# Fitting a minibinder to an RND transporter from Azoarcus taiwanensis

The site on this Azoarcus taiwanensis RND transporter posed a problem of mixed chemistry. Its strands and loops placed greasy methionines and prolines beside charged side chains and polar backbone groups, so a binder had to cover the nonpolar surface without leaving the polar groups short of partners. All structures and binding effects described here were inferred by computation, and none was measured.

Target sequence, possibly a single domain of the protein: MWKMTGKTLAAMLATTLISVAAHADGHLPEVEAEVRRIDQNAGKITLRHGNIPNLDMPPMTMVFQVEEKALLDGIAVGDQVVVTIEQVEGAYTLKSIRTHAP

Starting minibinder, 89 residues: GLNLPLKSEESMNELMKLLFKALLKKLKGNPKKEEKLEDFFKDNFREPYEEAEREGFGEDLSDEEVDEIIEMAKKMMPGPFRSIMKAIA

In the starting model, binder helix 1 lay against the target's R48 and its P58 to T61 stretch. Helix 2 met target K44, M62, V63 and Y92, while helix 4 reached target D56, M57, Q87 and Y92. Each round applied one or more binder swaps to the running best.

## Round 1: D43M

Grafting D43M onto the starting design was predicted to improve its grip on the target. Binder D43, in helix 2, had formed a salt bridge with target K44, whereas methionine packed against target A91. The pose shifted: binder N44 traded its backbone hydrogen bond with target V63 for bonds to the backbone of G90 and Y92, and binder F45 reached target Y92. The new seating may have outweighed the lost charge pair. D43M was carried forward.

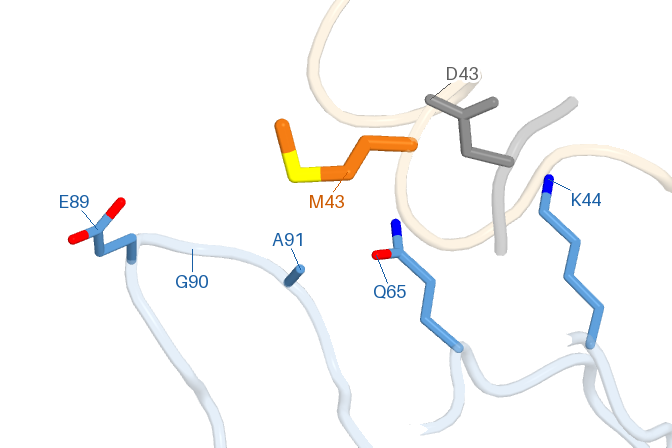
D43M near target K44 and A91, with the old side chain gray, the new one orange and target residues blue. In every panel, a dashed line is a polar contact in that particular model; some don't hold up in repeat predictions, and the text doesn't count them.

## Round 2: F45M/R46L

The predicted outcome of F45M/R46L was a loss of binding. In helix 2, methionine retained the phenylalanine's contact with target M62 but not with Y92. The leucine ended the like-charge approach of binder R46 to target K44 and found no steady partner. Losing the aromatic ring was a plausible cost, though the swaps were not separated. Neither was kept.

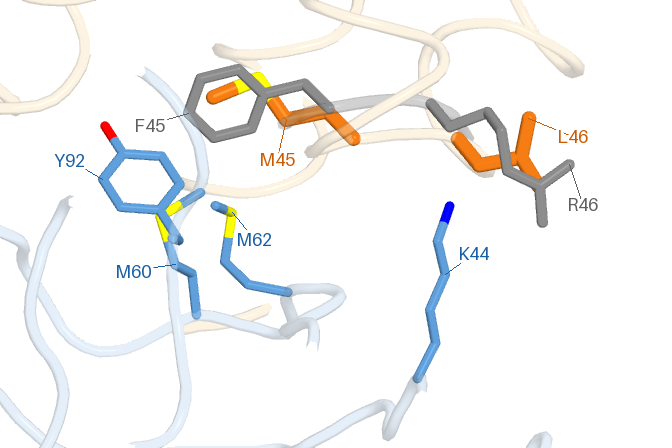
F45M/R46L beside target K44, M62 and Y92.

## Round 3: R46A/S83N

The model said that R46A/S83N greatly weakened the interface. Alanine removed a positive loop charge from near target K44. In helix 4, binder S83 had hydrogen-bonded to target Q87, and asparagine bonded to both Q87 and Y92. These contacts looked harmless and did not explain the drop. The pair was discarded.

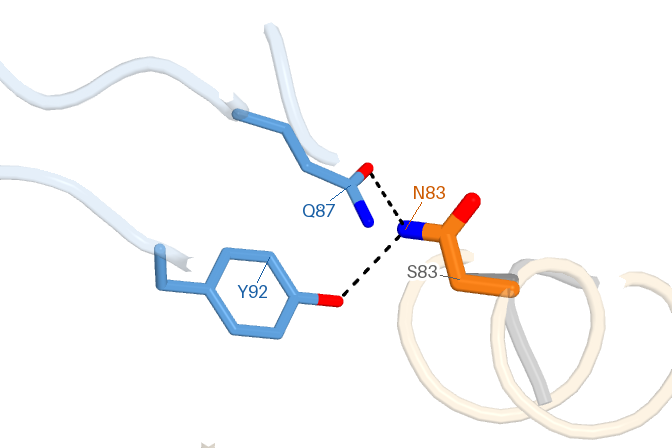
S83N beside target Q87 and Y92.

## Round 4: P78N/G79K/S83A

For the binder carrying P78N/G79K/S83A, predicted association was strongly disfavored relative to the running best, and the model could not place it reliably. In helix 4, binder P78 had grazed target D56, G79 had made a backbone hydrogen bond with it, and S83 had bonded to target Q87. A lysine may not have fitted where glycine brought the backbones together, but any of the swaps could have contributed. None was kept.

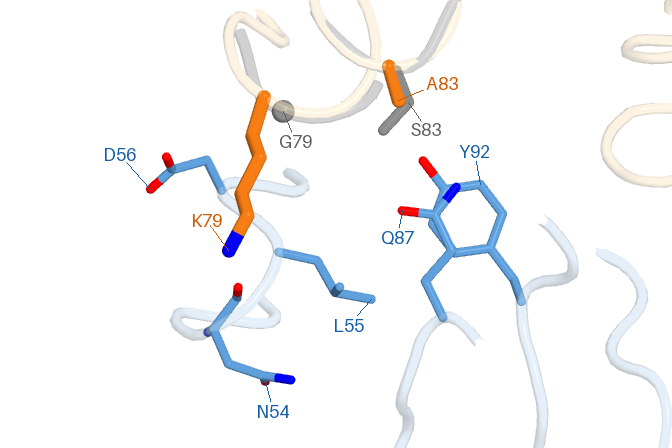
G79K and S83A laid onto the earlier design's pose, near target D56, Q87 and Y92.

## Round 5: S83N

Adding S83N alone to the running best was predicted to loosen its grip sharply. Asparagine again bonded to target Q87 and Y92, where serine had reached only Q87. The swap was therefore enough to account for a drop like that of round 3, and an extra hydrogen bond was no guarantee of a better fit in this background. Serine stayed.

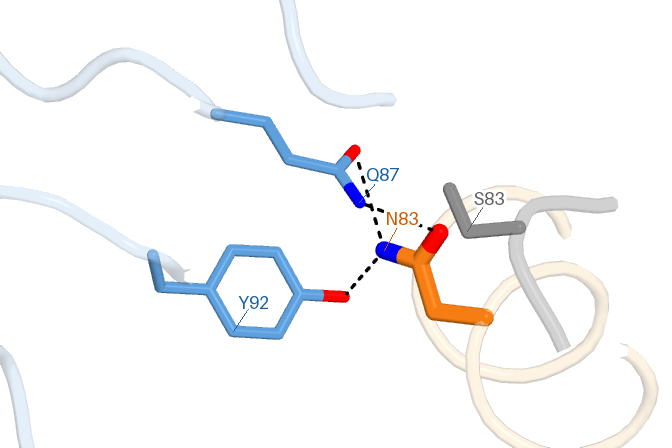
S83N with target Q87 and Y92.

## Round 6: N13W/M76N/P78F

The computed outcome of N13W/M76N/P78F was a large loss of binding. Binder N13, in helix 1, had packed against target T61 and hydrogen-bonded to its backbone, and tryptophan preserved only the packing. Binder positions 76 and 78 brushed target P58 and D56, respectively, both before and after. The missing bond was the clearest suspect, and the swaps were dropped.

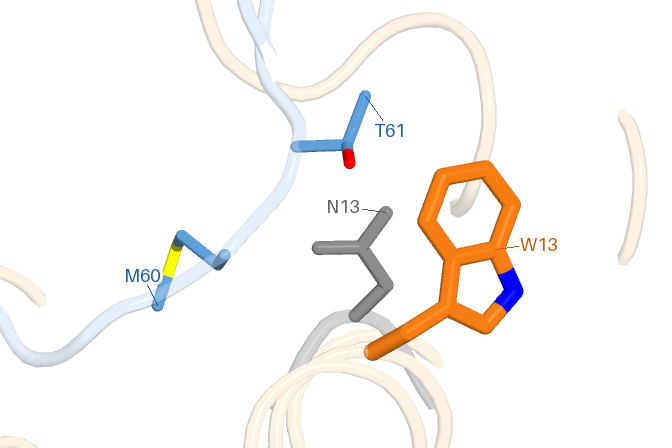
N13W against target M60 and T61.

## Round 7: E9A/M43N/E47D

According to the model, E9A/M43N/E47D strengthened the interface. In helix 1, alanine still packed against target R48, P59 and M60, and binder E10 took over the salt bridge to R48. Binder M12 also gained contact with target P59.

Binder N43 gave up the packing on target A91 and only skimmed K44 and V63, while binder N44 returned from target G90 and Y92 to its backbone bond with V63. Binder loop position 47 had no steady contact in either form. A smaller residue 9 may have let helix 1 settle better, but no swap was isolated. All three were carried forward.

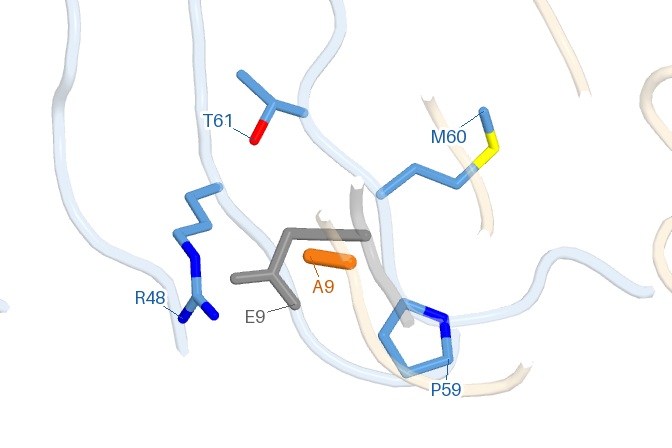
E9A facing target R48, P59 and M60.

## Round 8: A9E/R82I

With A9E/R82I, modelled association was far less favorable than for the running best. Glutamate restored the salt bridge from binder position 9 to target R48. In helix 4, isoleucine removed the bridge from binder R82 to target D56 and touched nothing consistently. The two charge pairs were apparently not interchangeable, although the glutamate might itself have been a burden. Both swaps were rejected.

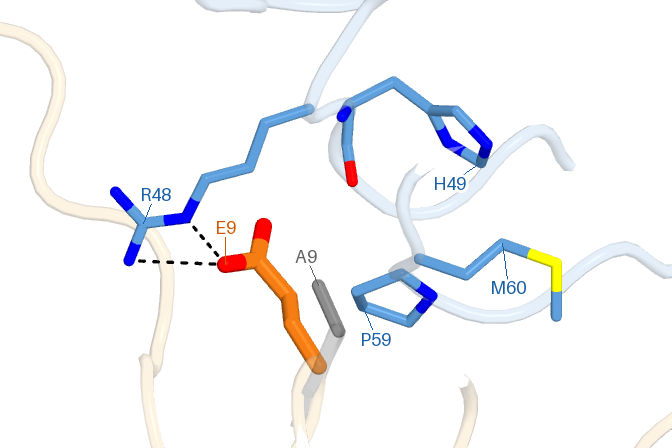
A9E near target R48, P59 and M60, with the old binder laid onto the new pose.

## Round 9: F40W/S83N

Grafting F40W/S83N onto the running best was predicted to tighten its grip. Binder F40, in helix 2, had only grazed target G90 and Y92. The larger tryptophan packed against target M62, which binder F45 ceased to touch. Binder S83 had by now been bonding to target Q87 and Y92, whereas N83 bonded to Y92 and the G90 backbone and also packed against Y92. Elsewhere, binder K7 met target P58, and binder N13 added a bond to target T61.

The asparagine that had hurt in round 5 thus sat differently here, perhaps because of W40 or the round 7 changes. Both swaps were carried forward.

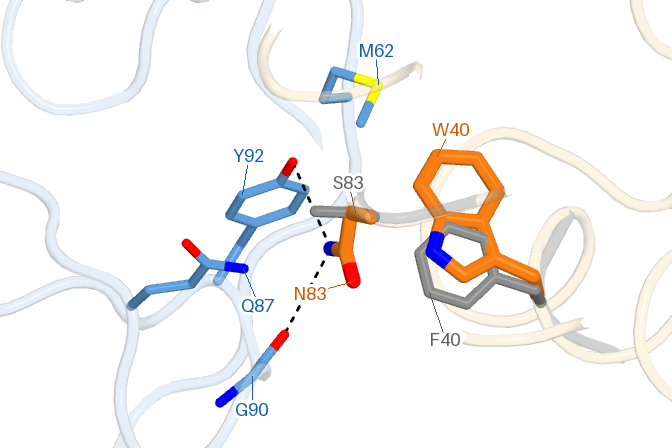
F40W/S83N near target M62, Q87, G90 and Y92, with the old binder laid onto the new pose.

## Round 10: P31E/R46A/D60P

The expected outcome of P31E/R46A/D60P was no real change in binding. Binder positions 31, in helix 2, and 60, in a loop, had no steady target contact before or after. Binder A46 lightly touched target R37 and V63, and binder K7 slipped off target P58. These positions seemed peripheral, and the running best stood.

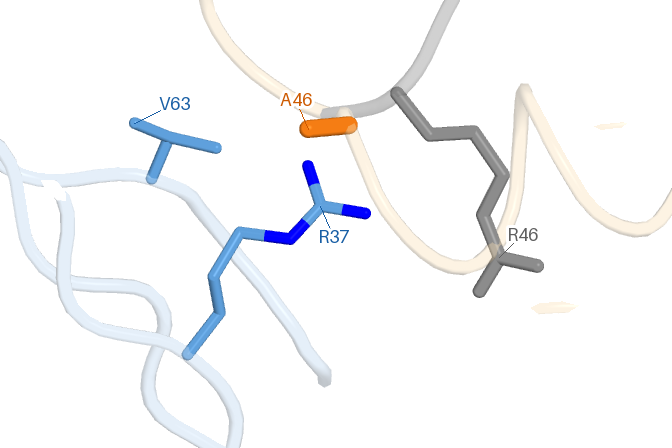
R46A near target R37 and V63.

## Round 11: K28G

The model said that K28G left the interface about as strong as before. Neither lysine nor glycine at this binder loop position made lasting contact with the target, which probably explained the indifference. The swap was not adopted.

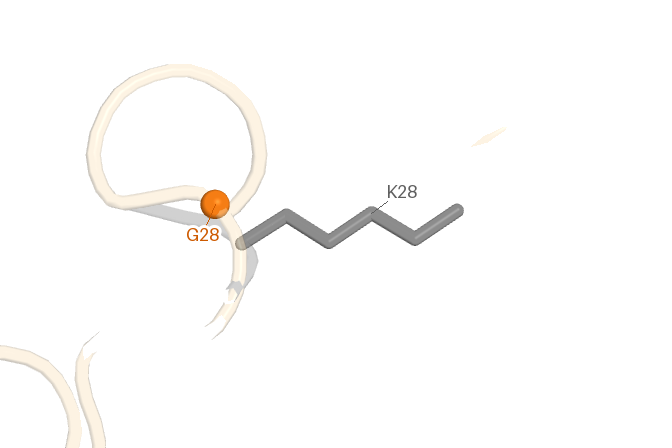
K28G, with no target residue close enough to be drawn.

## Round 12: N3H

For the binder carrying N3H, predicted association was on par with the running best. Neither side chain, in the binder's N-terminal loop, engaged the target steadily. Binder K7 again left target P58 at no evident cost. N3 was retained.

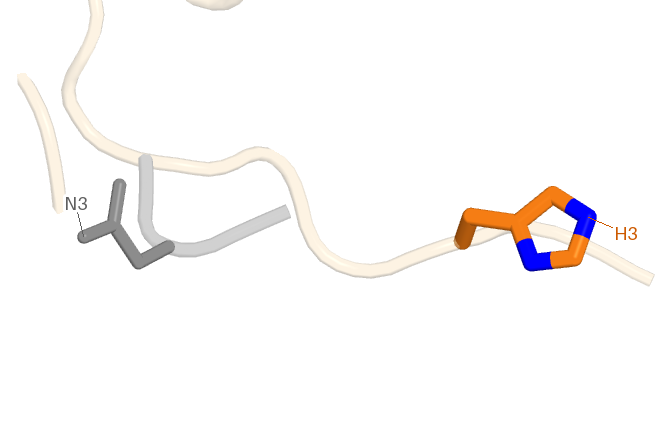
N3H, with the old binder laid onto the new pose and no target residue near enough to be drawn.

## Round 13: A9E/M12L/M16T

Introducing A9E/M12L/M16T into helix 1 was predicted to loosen the grip severely. Binder E9 regained its bridge to target R48 but lacked alanine's contact with M60. Binder L12 packed against target P58 and P59 as methionine had, while the short, polar T16 scarcely reached target M60. Binder N13 also stopped packing on target T61. Thinner nonpolar cover over target M60 was a likely cause, despite a new contact there from binder F45. The swaps were discarded.

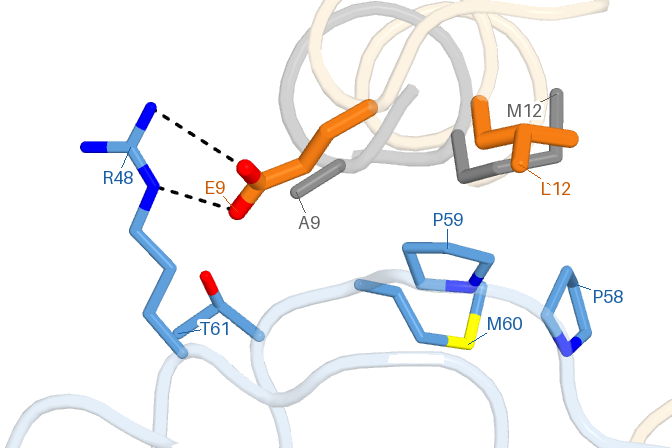
A9E and M12L along target R48, P58, P59 and M60.

## Round 14: E10W/G79Y

The predicted result of E10W/G79Y was a large loss of binding, with no trustworthy pose. Tryptophan could not reproduce the salt bridge from binder E10 to target R48, and tyrosine put a bulky ring where binder G79 had bonded to the target D56 backbone. As in round 4, crowding at position 79 was plausible but unproven. Neither swap was kept.

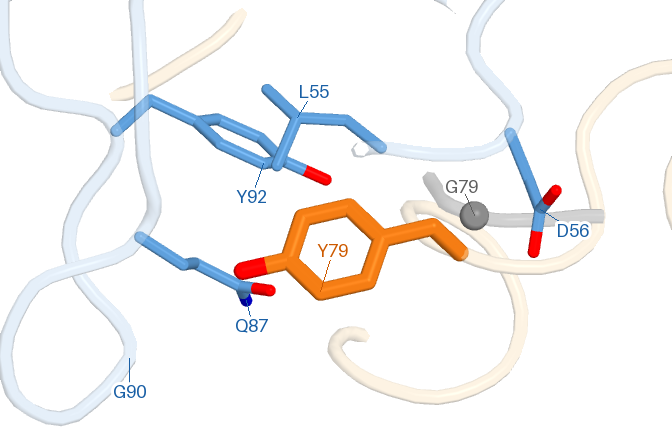
G79Y laid onto the earlier design's pose, near target L55, D56 and Y92.

## Round 15: N13H/N83T

In the model, N13H/N83T weakened the interface greatly. Histidine lost all of binder N13's bonding and packing with target T61. Binder T83 held on to target Y92 but bonded to Q87 instead of the G90 backbone. Binder M16 and W40 also came off target M60 and M62, though binder M12 and F45 moved in. Both asparagines had been bonding to target backbone, so either loss could have mattered. Both were retained.

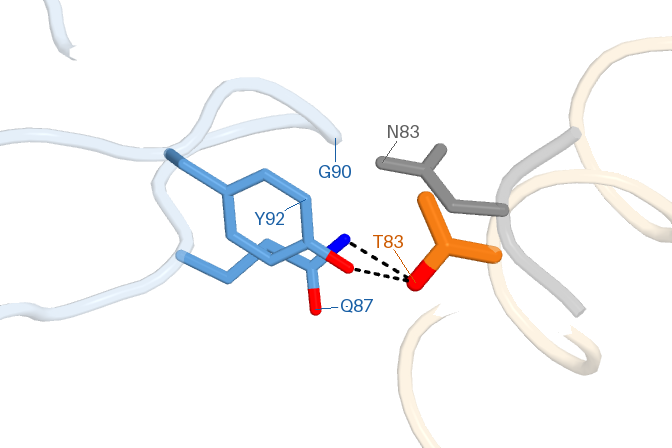
N83T among target Q87, G90 and Y92.

## Round 16: K7S

With K7S, computed association was about level with the running best. Serine gave up the packing of this binder loop lysine against target P58, which supported the inference from rounds 10 and 12 that the contact was dispensable. The running best was unchanged.

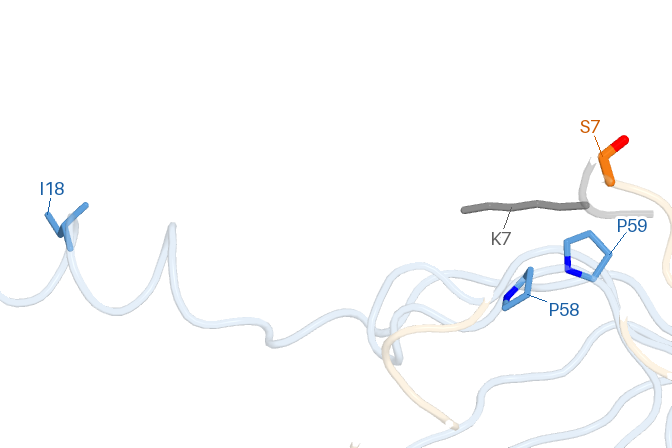
K7S near target P58 and P59.

## Round 17: E10Q/N13H/P80G

Grafting E10Q/N13H/P80G onto the running best was predicted to loosen its grip drastically, and no dependable pose emerged. The swaps removed the binder charge that had paired with target R48, the amide that had bonded to target T61, and the helix 4 proline ring that had packed against target M57. Their separate costs could not be resolved, and all were dropped.

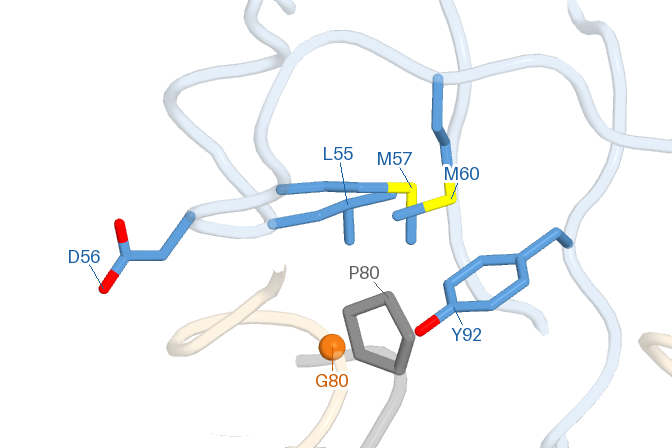
P80G near target D56, M57 and M60.

## Round 18: L6F/N44F

The modelled outcome of L6F/N44F was a loss of binding. Binder loop position 6 stayed out of steady contact. In helix 2, binder F44 kept the backbone bond to target V63 and added packing against Q65, A91 and Y92. However, the pose shifted, and helix 1 lost a hydrogen bond to target T61 and the contact between binder M12 and target P59. The added bulk may have helped locally at the expense of helix 1. Neither swap was adopted.

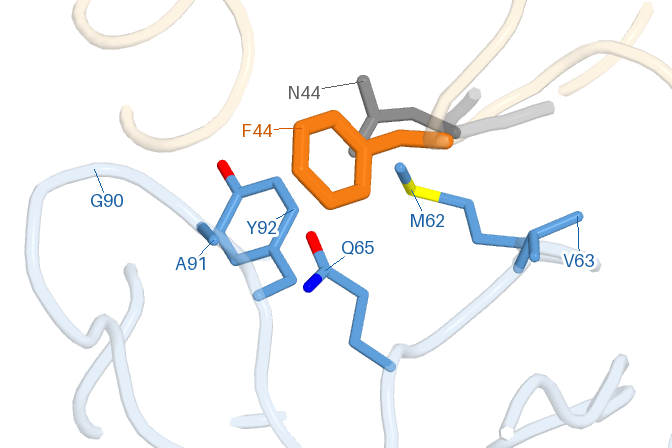
N44F among target V63, Q65, A91 and Y92.

## Round 19: S8I/N13S

The model said that S8I/N13S weakened the interface. Isoleucine turned the binder loop's glancing contact with target P59 into packing, but S13 made no steady contact with target T61. The pose moved, costing the bridge from binder E10 to target R48 and the packing of binder M12 on target P59. The new nonpolar contacts apparently did not make up for the lost polar anchors, and the pair was rejected.

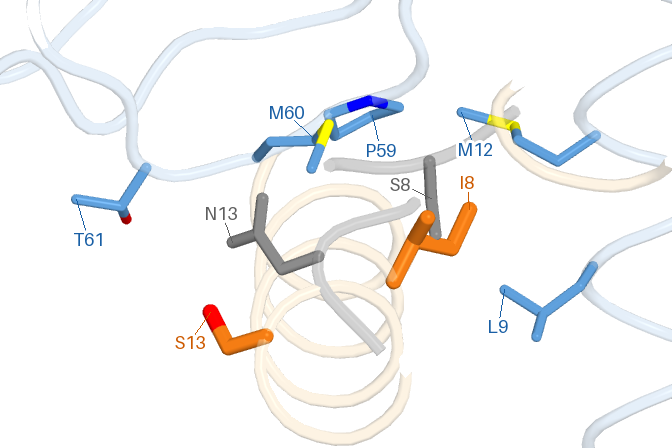
S8I/N13S near target P59, M60 and T61.

## The final design

The overall best came from round 9 and differed from the start by E9A/F40W/D43N/E47D/S83N. It was predicted to bind far better than the starting design, with a confidently modelled interface.

Final sequence: GLNLPLKSAESMNELMKLLFKALLKKLKGNPKKEEKLEDWFKNNFRDPYEEAEREGFGEDLSDEEVDEIIEMAKKMMPGPFRNIMKAIA

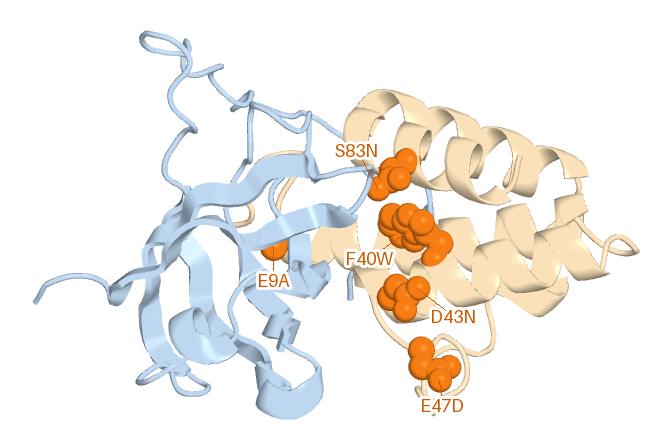
The whole final complex, with the target pale blue, the binder pale orange and side chains that differ from the start as orange spheres.

## What this target wants

Most swaps came in groups, so these preferences were largely inferred. In binder helix 1, the predictions favored a small residue at 9 beside an acidic E10 for target R48, and asparagine at 13 for target T61. They also favored long nonpolar side chains, as in binder M12, M16 and M77, over target P58, P59 and M60.

In helix 2, the favored design had W40 against target M62 and the N44 backbone paired with target V63, and it needed no salt bridge to target K44. In helix 4, it had G79 and a positive R82 at target D56, with P80 against target M57. Asparagine at 83 was favored only in the later background with W40, where it reached the target G90 backbone as well as Y92.

The predictions argued against variants that replaced binder N13, enlarged G79, restored glutamate at 9, shortened M16, or removed the charge at 10 or 82. They were largely indifferent to the swaps tried at binder positions 3, 7, 28, 31 and 60, and gave no reason to add bulky contacts at the cost of the polar anchors of helix 1.